Interface mutations in a nanobody modelled against translation initiation factor 1A

The nanobody covers a surface of Thermoprotei translation initiation factor 1A made up of the charged N-terminal tail, the strand that follows it and the end of a helix near the C-terminus. Structures and outcomes alike are computed, so each comparison rests on a predicted interface and not on an experiment.

Target sequence: MSEVRRIRLPAEGEMLGKVIQLVGDDRARVFCADGKVRVCRIPGRYRKRMWVREGDIVLVVPWDFQPNRADIVHKYEKNEVDELRKAGFSEVLDKLEREEII

Starting nanobody: QVKLQESGGGLVQPGGSLRLSCASSVPVSSLNIMGWYRQAPGKQRELVAGIYLDGSTDYADSVKGRFTISRDDAKNTVFLQMNSLTTEDTAVYYCNAIYARGTGSSDYWGQGTQVTVSS

This is the structural model for those sequences.
């Protein structure tokens, strides 16, 4: 059951990722926490416009029948990344950062 | 599977103190975030206090300076010390824990413990 929280965490089926390349048409290549690079999109159903840049930390949801693709469902601001580190995600975030050189 | 068991609730007069405990079936040092929520009748569940894996804490404005969350890794327990209680603190208090990795997270909730502040 979801509750009011200060920070968005990956729910079932969600994972963290880092935007490594913008590819146009509201799509981006994202290095995901499971080690895969996916072409991800920002679904049009989000009311506020979500603008991602290279290096941004995001949440993605892989597609059911095409799991090499995903939707970006959240963009973390700097203060949210700091909270992720407090919550024990520093090693995951560091791995995402290091993998951008690929 | 993480199991959480709250204790320490009860009836207390305004101005009094209570200490809630939340025992975990796994090491609390393995849980990314633990915290206390409360729900008064007819209201939504609200965050009271949280403790992050690195030991830093956060509090709802309504309880700052009166409540203290702490973690005892040796006892696998998180505590909520509640001082200077008022009738507005009356609620069921729930312990919550989050186990998370970069590929998902799991939420765990205790059954809740009643705190009643009444003269």
């Amino acid at each position: 059951m979801s509750e009011v929280r200060r920070i968005r965490l990956p729910a079932e089926g969600e994972m963290l990722g880092k935007v490594i390349q913008l590819v146009g048409d509201d799509r981006a290549r994202v290095f995901c926490a499971d080690g895969k690079v996916r072409v991800c999109r920002i679904p049009g159903r989000y009311r506020k416009r979500m603008w991602v840049r290279e290096g941004d930390i995001v949440l993605v949801v892989p597609w059911d029948f095409q799991p090499n693709r995903a939707d970006i469902v959240h963009k973390y601001e700097k203060n949210e990344v700091d909270e992720l580190r407090k919550a024990g995600f520093s090693e995951v975030l560091d791995k995402l950062e290091r993998e951008e050189i690929i | 599977q993480v199991k959480l068991q709250e204790s320490g609730g009860g009836l207390v007069q305004p101005g009094g103190s209570l200490r809630l405990s939340c025992a975990s079936s796994v090491p609390v040092s393995s849980l990314n975030i633990m915290g206390w929520y409360r729900q008064a009748p007819g209201k939504q569940r609200e965050l009271v206090a949280g403790i992050y894996l690195d030991g830093s804490t956060d509090y709802a404005d309504s309880v700052k300076g009166r409540f203290t969350i702490s973690r005892d890794d040796a006892k696998n327990t998180v505590f909520l010390q509640m001082n200077s209680l008022t009738t507005e603190d009356t609620a069921v208090y729930y312990c919550n824990a989050i186990y998370a990795r970069g590929t998902g997270s799991s939420d765990y909730w205790g059954q809740g413990t009643q705190v009643t502040v009444s003269s």

Residues are numbered sequentially along each chain, not by an antibody scheme. Initially, the binder's CDR1 and CDR2 loops meet target K86, A87 and G88 at the helix end. CDR3 makes backbone hydrogen bonds with target P10, E14 and L16, and the framework contacts the tail. Each variant is built on, and compared with, the best design so far, called the working design.

G50I/L53K, in CDR2, is predicted to improve binding. Isoleucine reaches target V4, where glycine had no stable contact. K53 keeps leucine's backbone hydrogen bond to target K86 and its contact with A87, but leaves G88. Binder L47, Y52 and D58 gain contacts, while CDR3 loses its bonds to target E14 and L16. Better packing against the tail may outweigh those losses. Both mutations enter the working design.

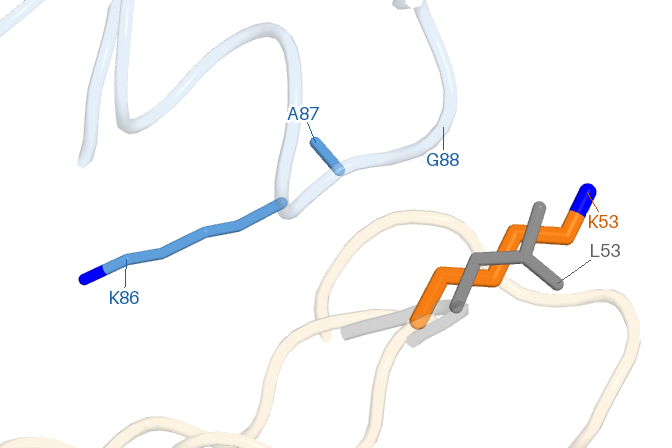
L53K beside target K86, A87 and G88, with the old side chain gray, the new one orange and target residues blue. Each close-up shows one of several predicted models, with close polar atoms joined by dashes; a bond that most other predictions lack is treated as absent in the text.

Y52F/K53W/N96D, spanning CDR2 and CDR3, comes out far behind in the prediction, with no reliable placement on the target. Phenylalanine lacks the hydroxyl available to Y52 for its hydrogen bond to target E83, tryptophan adds bulk near A87, and aspartate replaces a neutral partner of target R6. The cause cannot be assigned to any one of them.

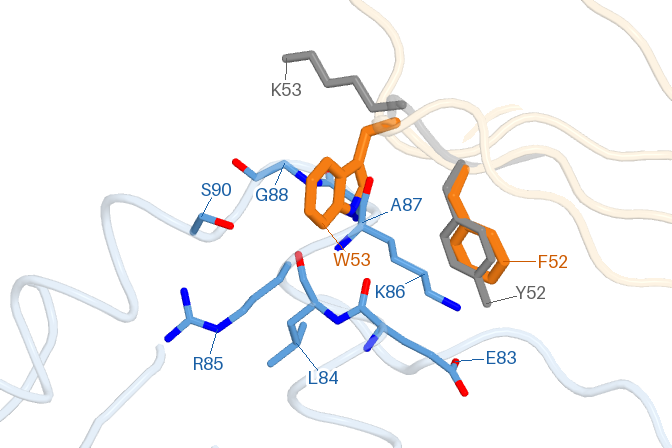
Y52F/K53W laid onto the working design's pose, near target E83, K86 and A87.

Predicted affinity is lower for N32S/N96Q. In CDR1, serine keeps the hydrogen bond to the target A87 backbone, and in CDR3 the longer glutamine still bonds to target R6. These preserved contacts do not explain the decline.

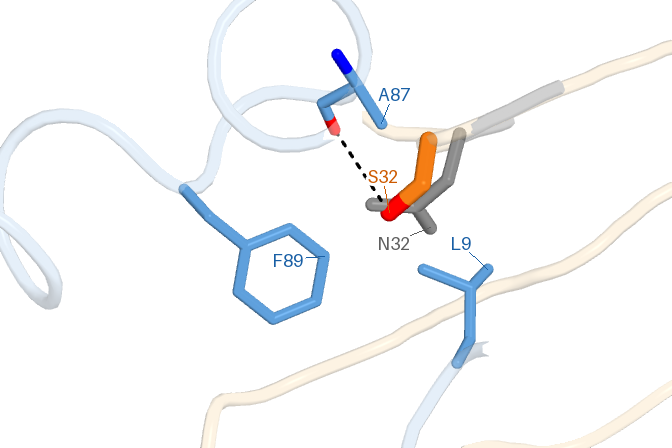
N32S with target L9, A87 and F89.

Y52N/S56T leaves predicted affinity about the same and is not kept. Asparagine still lies against target K86 but gives up tyrosine's contacts with E83 and A87, while binder residue 56 only grazes K86 in either form. The aromatic ring and its hydrogen bond appear dispensable.

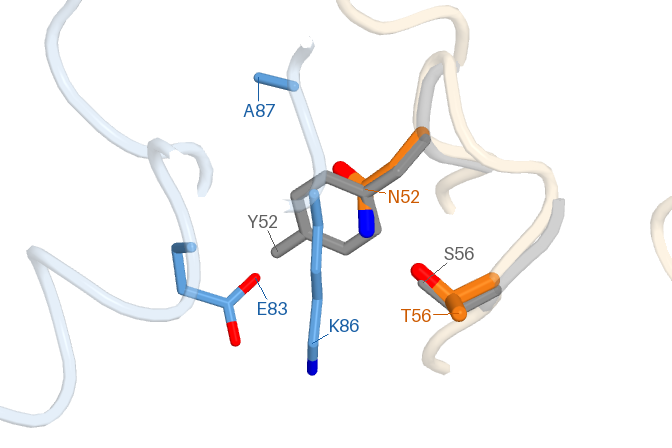
Y52N/S56T with target E83, K86 and A87.

The calculation disfavors Y52Q/N96L. Glutamine retains the hydrogen bond to target E83 but covers less of the helix than tyrosine. The leucine side chain cannot reproduce asparagine's bond to target R6, and binder I33 and L47 lose contacts with the tail. Since a smaller residue 52 is tolerated in the previous variant, a looser hold on the tail is a plausible cause.

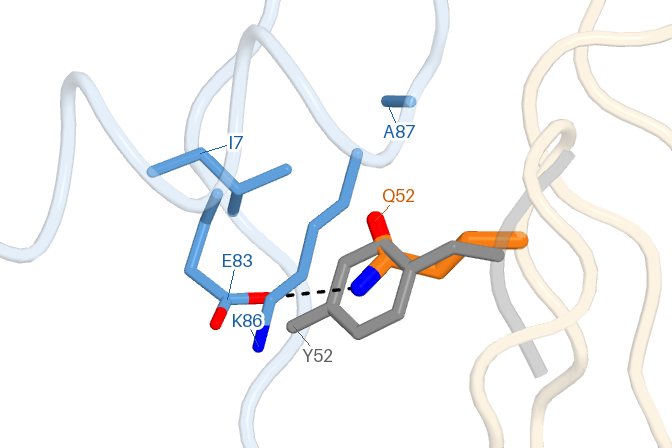
Y52Q among target I7, E83, K86 and A87.

S105K, in CDR3, is expected to reduce affinity. Serine bonds to the target P10 backbone through both its main chain and its hydroxyl. Lysine keeps only the main-chain bond and, although it touches target L9 and A11, brings a positive charge near R6. The lost bond and the repulsion probably outweigh the added packing.

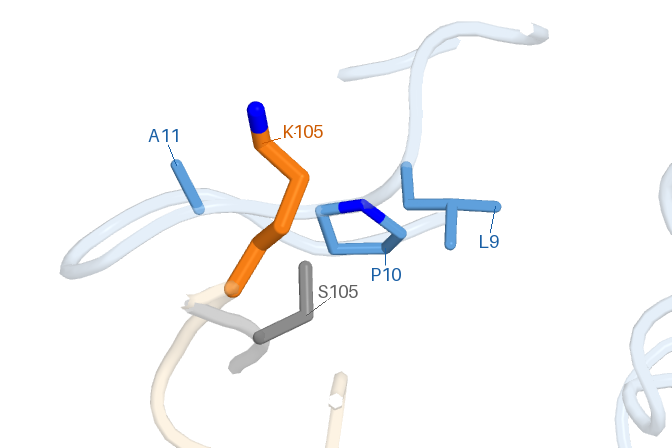
S105K alongside target L9, P10 and A11.

I50G/K53L/D107E is predicted to impair binding. The two reversions remove the contact between binder residue 50 and target V4 and restore that between residue 53 and target G88. In CDR3, glutamate fails to keep aspartate's salt bridge with target R6 despite having the same charge. Side-chain length may matter here, though the reversions alone could account for the result.

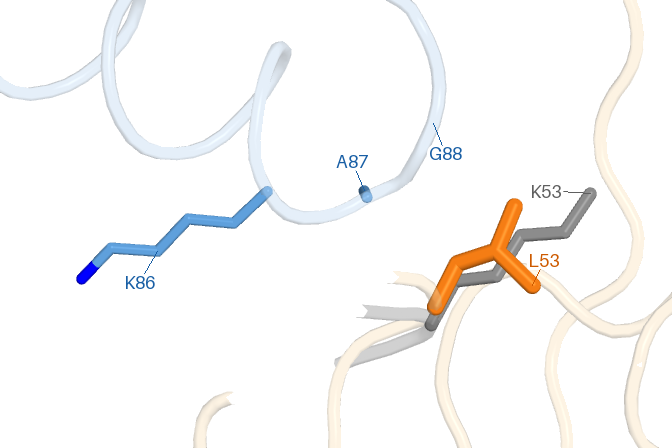
K53L with target K86, A87 and G88.

With D54Y in CDR2, predicted affinity is lower. Aspartate rests against target K86 and shares a backbone hydrogen bond with it, whereas tyrosine contacts G88 instead. Binder N32, I50 and Y52 also lose contacts, suggesting that the large ring disturbs how the loops sit.

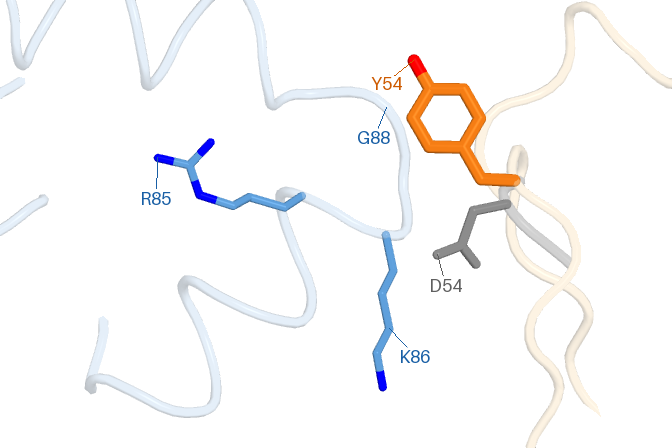
D54Y near target R85, K86 and G88.

Y52L/D54S/G102A comes out ahead in the prediction and becomes the working design. Of tyrosine's contacts, leucine retains only target K86. Serine keeps aspartate's interactions and adds a hydrogen bond to the K86 backbone, fitting chemistry for a helix end, where carbonyls are often free to accept a donor. In CDR3, alanine replaces a largely unengaged glycine, recovers the backbone bond to target L16 and touches the target's own I102. Either site could supply the gain.

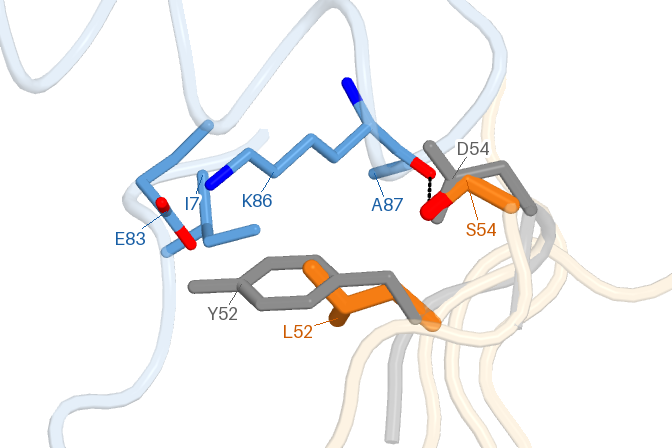
Y52L/D54S with target I7, E83, K86 and A87.

N32Y is strongly disfavored by the calculation. Asparagine bonds to the target A87 backbone, whereas the tyrosine variant yields no dependable complex. A likely reading is that this CDR1 position has too little room for an aromatic ring.

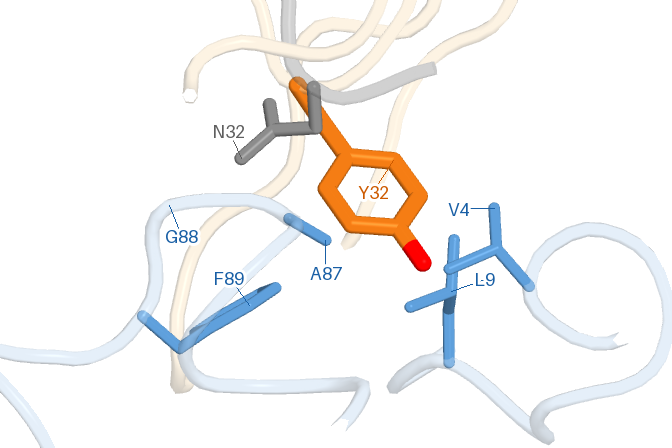
N32Y near target L9, A87, G88 and F89.

Predicted affinity is far lower for N32L/L52E/S56R, and its binding geometry is uncertain. Leucine removes the polar group that bonds to target A87, while the other mutations put charges at positions that touch or skirt target K86. The result is consistent with a sensitive position 32 but does not isolate it.

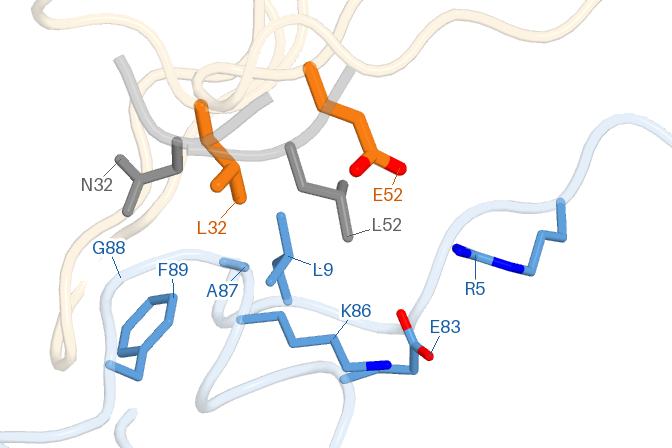
N32L/L52E near target E83, K86, A87 and F89.

I50G/A102L/S105A is expected to reduce affinity sharply. Glycine scarcely reaches target V4, leucine gains target A33 and V92 but loses the backbone bond to L16, and A105 lacks the hydroxyl that bonds to target P10. The nanobody shifts, and its I98 and D107 disengage from target R6. Weakening several anchors together may explain the size of the effect.

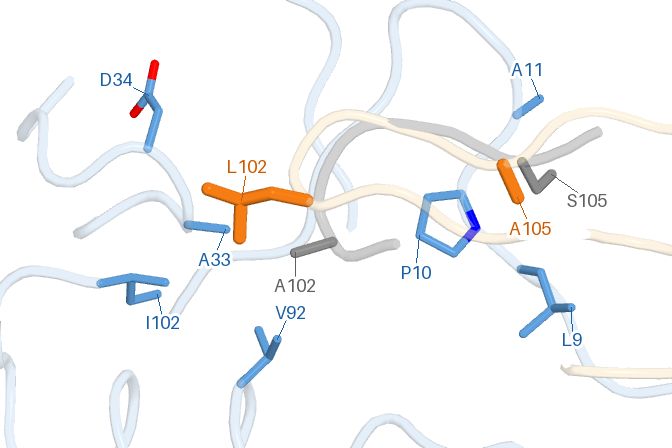
A102L/S105A with target P10, A33, V92 and I102.

The CDR3 variant R101G/A102Y falls behind in the prediction. Tyrosine keeps the backbone bond to target L16 and trades contact with target I102 for A33 and V92. Binder residue 101 only brushes the target before and after. Glycine may loosen the loop, or the ring may fit poorly, but the contacts do not settle the matter.

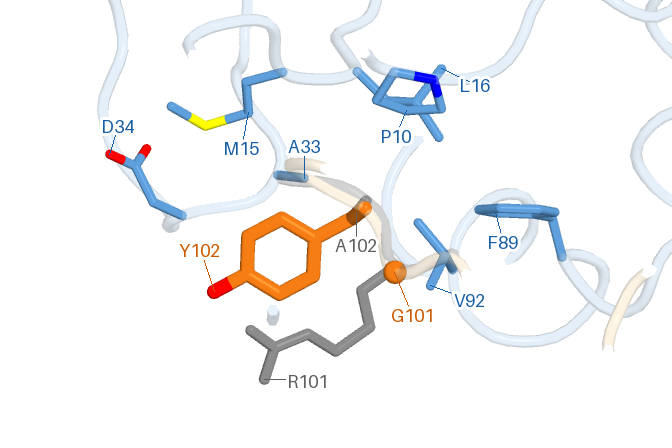
R101G/A102Y with target P10, L16, A33, F89 and V92.

D58Q, in CDR2, makes no appreciable difference to predicted binding and is not carried forward. Glutamine stays against target V4 and adds a hydrogen bond to E83, but binder I50 loses its V4 contact. The two changes may cancel.

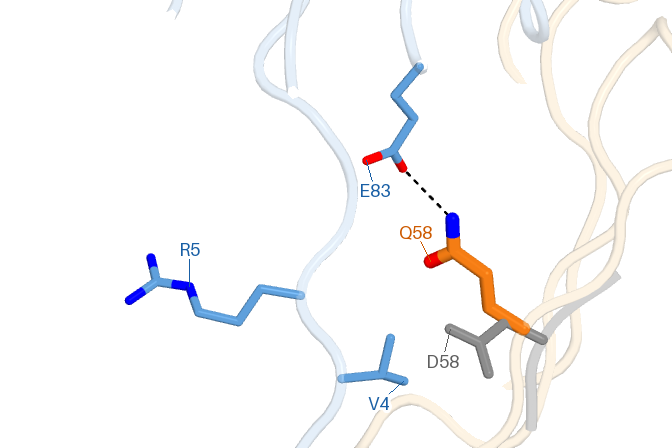
D58Q beside target V4, R5 and E83.

S54L/T103L/D107Y is disfavored by the calculation. In CDR3, L103 extends threonine's contact with target M15 to A33 and D34. However, L54 lacks serine's side-chain bond to target K86, and Y107 gives up the salt bridge with target R6, which also loses contact with binder I98. Extra nonpolar surface apparently does not replace these polar interactions.

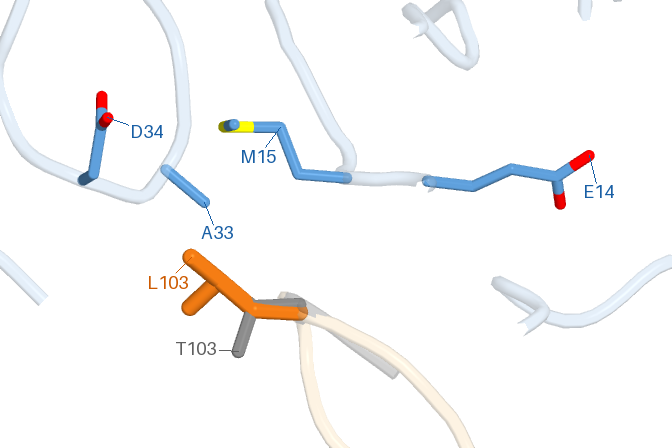
T103L with target E14, M15, A33 and D34.

I98V, in CDR3, is expected to enhance affinity and joins the working design. Both residues lie against target R6, so the contacts offer no explanation. Valine keeps the branched shape with one carbon fewer and may simply fit more easily.

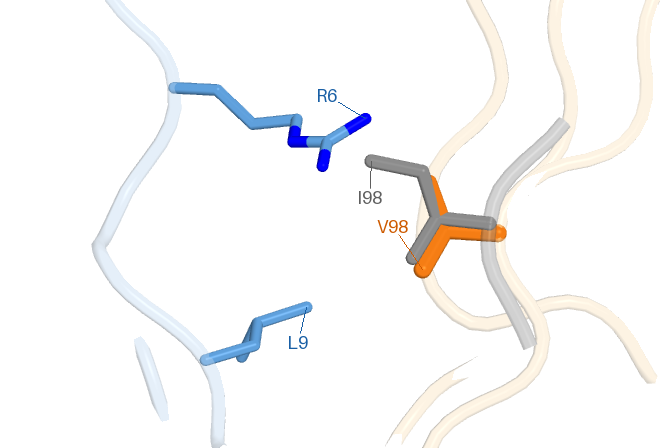
I98V next to target R6 and L9.

A100L/G104S is predicted to impair binding severely. Leucine meets target F89 as alanine does, and serine presses more closely on target P10 than glycine. Although other contacts form, binder A102 loses its backbone bond to target L16, and T103 moves off target M15. The added bulk may lever CDR3 away from the strand.

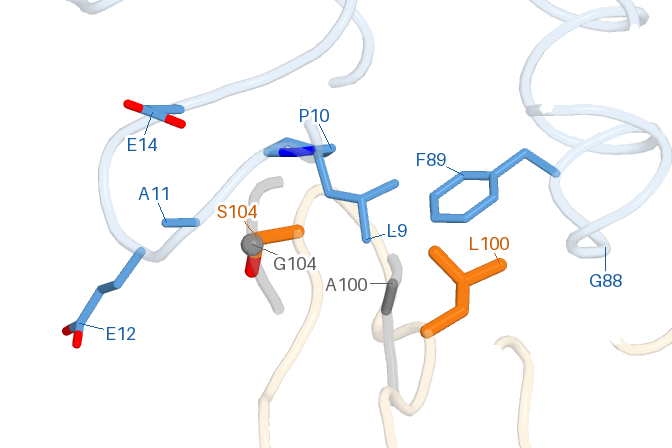
A100L/G104S with target L9, P10, E14 and F89.

Predicted affinity is essentially unchanged for S56N/D58S/R101E, which is not adopted. N56 gains contact with target K86, while S58 largely withdraws from target V4. Binder residue 101 remains at the fringe of target P10 and F89, which may be why reversing its charge is tolerated.

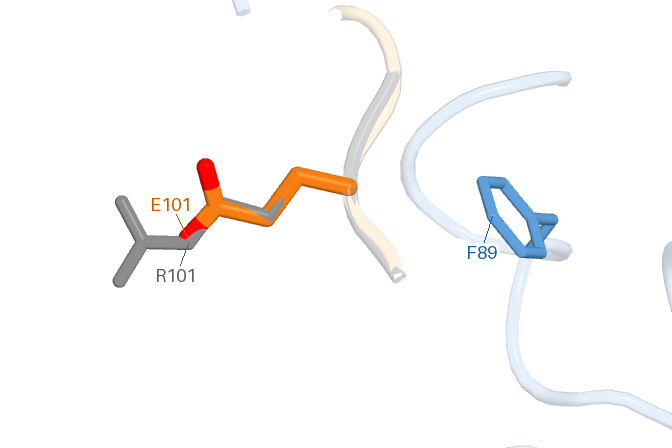
R101E near target F89.

The best design overall carries G50I/Y52L/L53K/D54S/I98V/G102A. It comes out far ahead of the starting nanobody in the prediction, and its interface is modelled with confidence.

Final nanobody: QVKLQESGGGLVQPGGSLRLSCASSVPVSSLNIMGWYRQAPGKQRELVAIILKSGSTDYADSVKGRFTISRDDAKNTVFLQMNSLTTEDTAVYYCNAVYARATGSSDYWGQGTQVTVSS

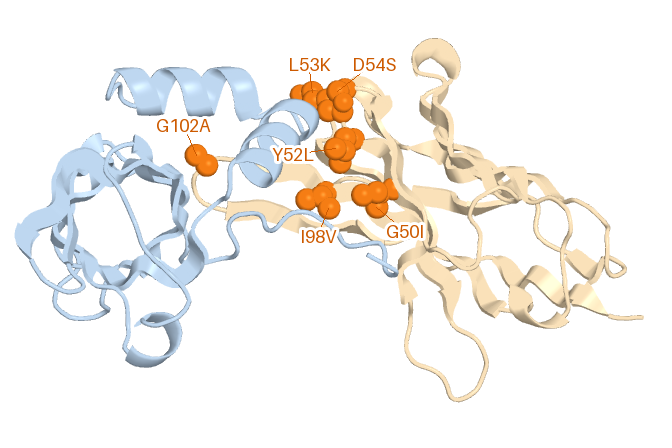
The final complex, with the target pale blue, the binder pale orange and side chains that differ from the start as orange spheres.

The predictions favor a binder that holds the helix end, tail and strand together, although many individual preferences are inferred from combined mutations. At the helix end, they favor compact hydrogen-bond donors, binder N32 and S54, facing the backbone of target A87 and K86. Binder K53 adds a backbone bond, and position 52 need not be aromatic. Along the tail, they favor a branched hydrophobic residue, I50, against target V4, with binder N96, V98 and D107 offering target R6 a hydrogen bond, modest nonpolar packing and a salt bridge.

Toward the strand, the favored CDR3 residues are small: A100 on target F89, A102 bonded to target L16, T103 on target M15, glycine at 104 and S105 bonded to target P10. Binder positions 56, 58 and 101 accept some polar replacements with little predicted effect. The calculations argue against bulky residues at binder positions 32, 54, 100 and 102, a positive charge near target R6, and packing gained at the expense of existing hydrogen bonds to the target backbone or the salt bridge.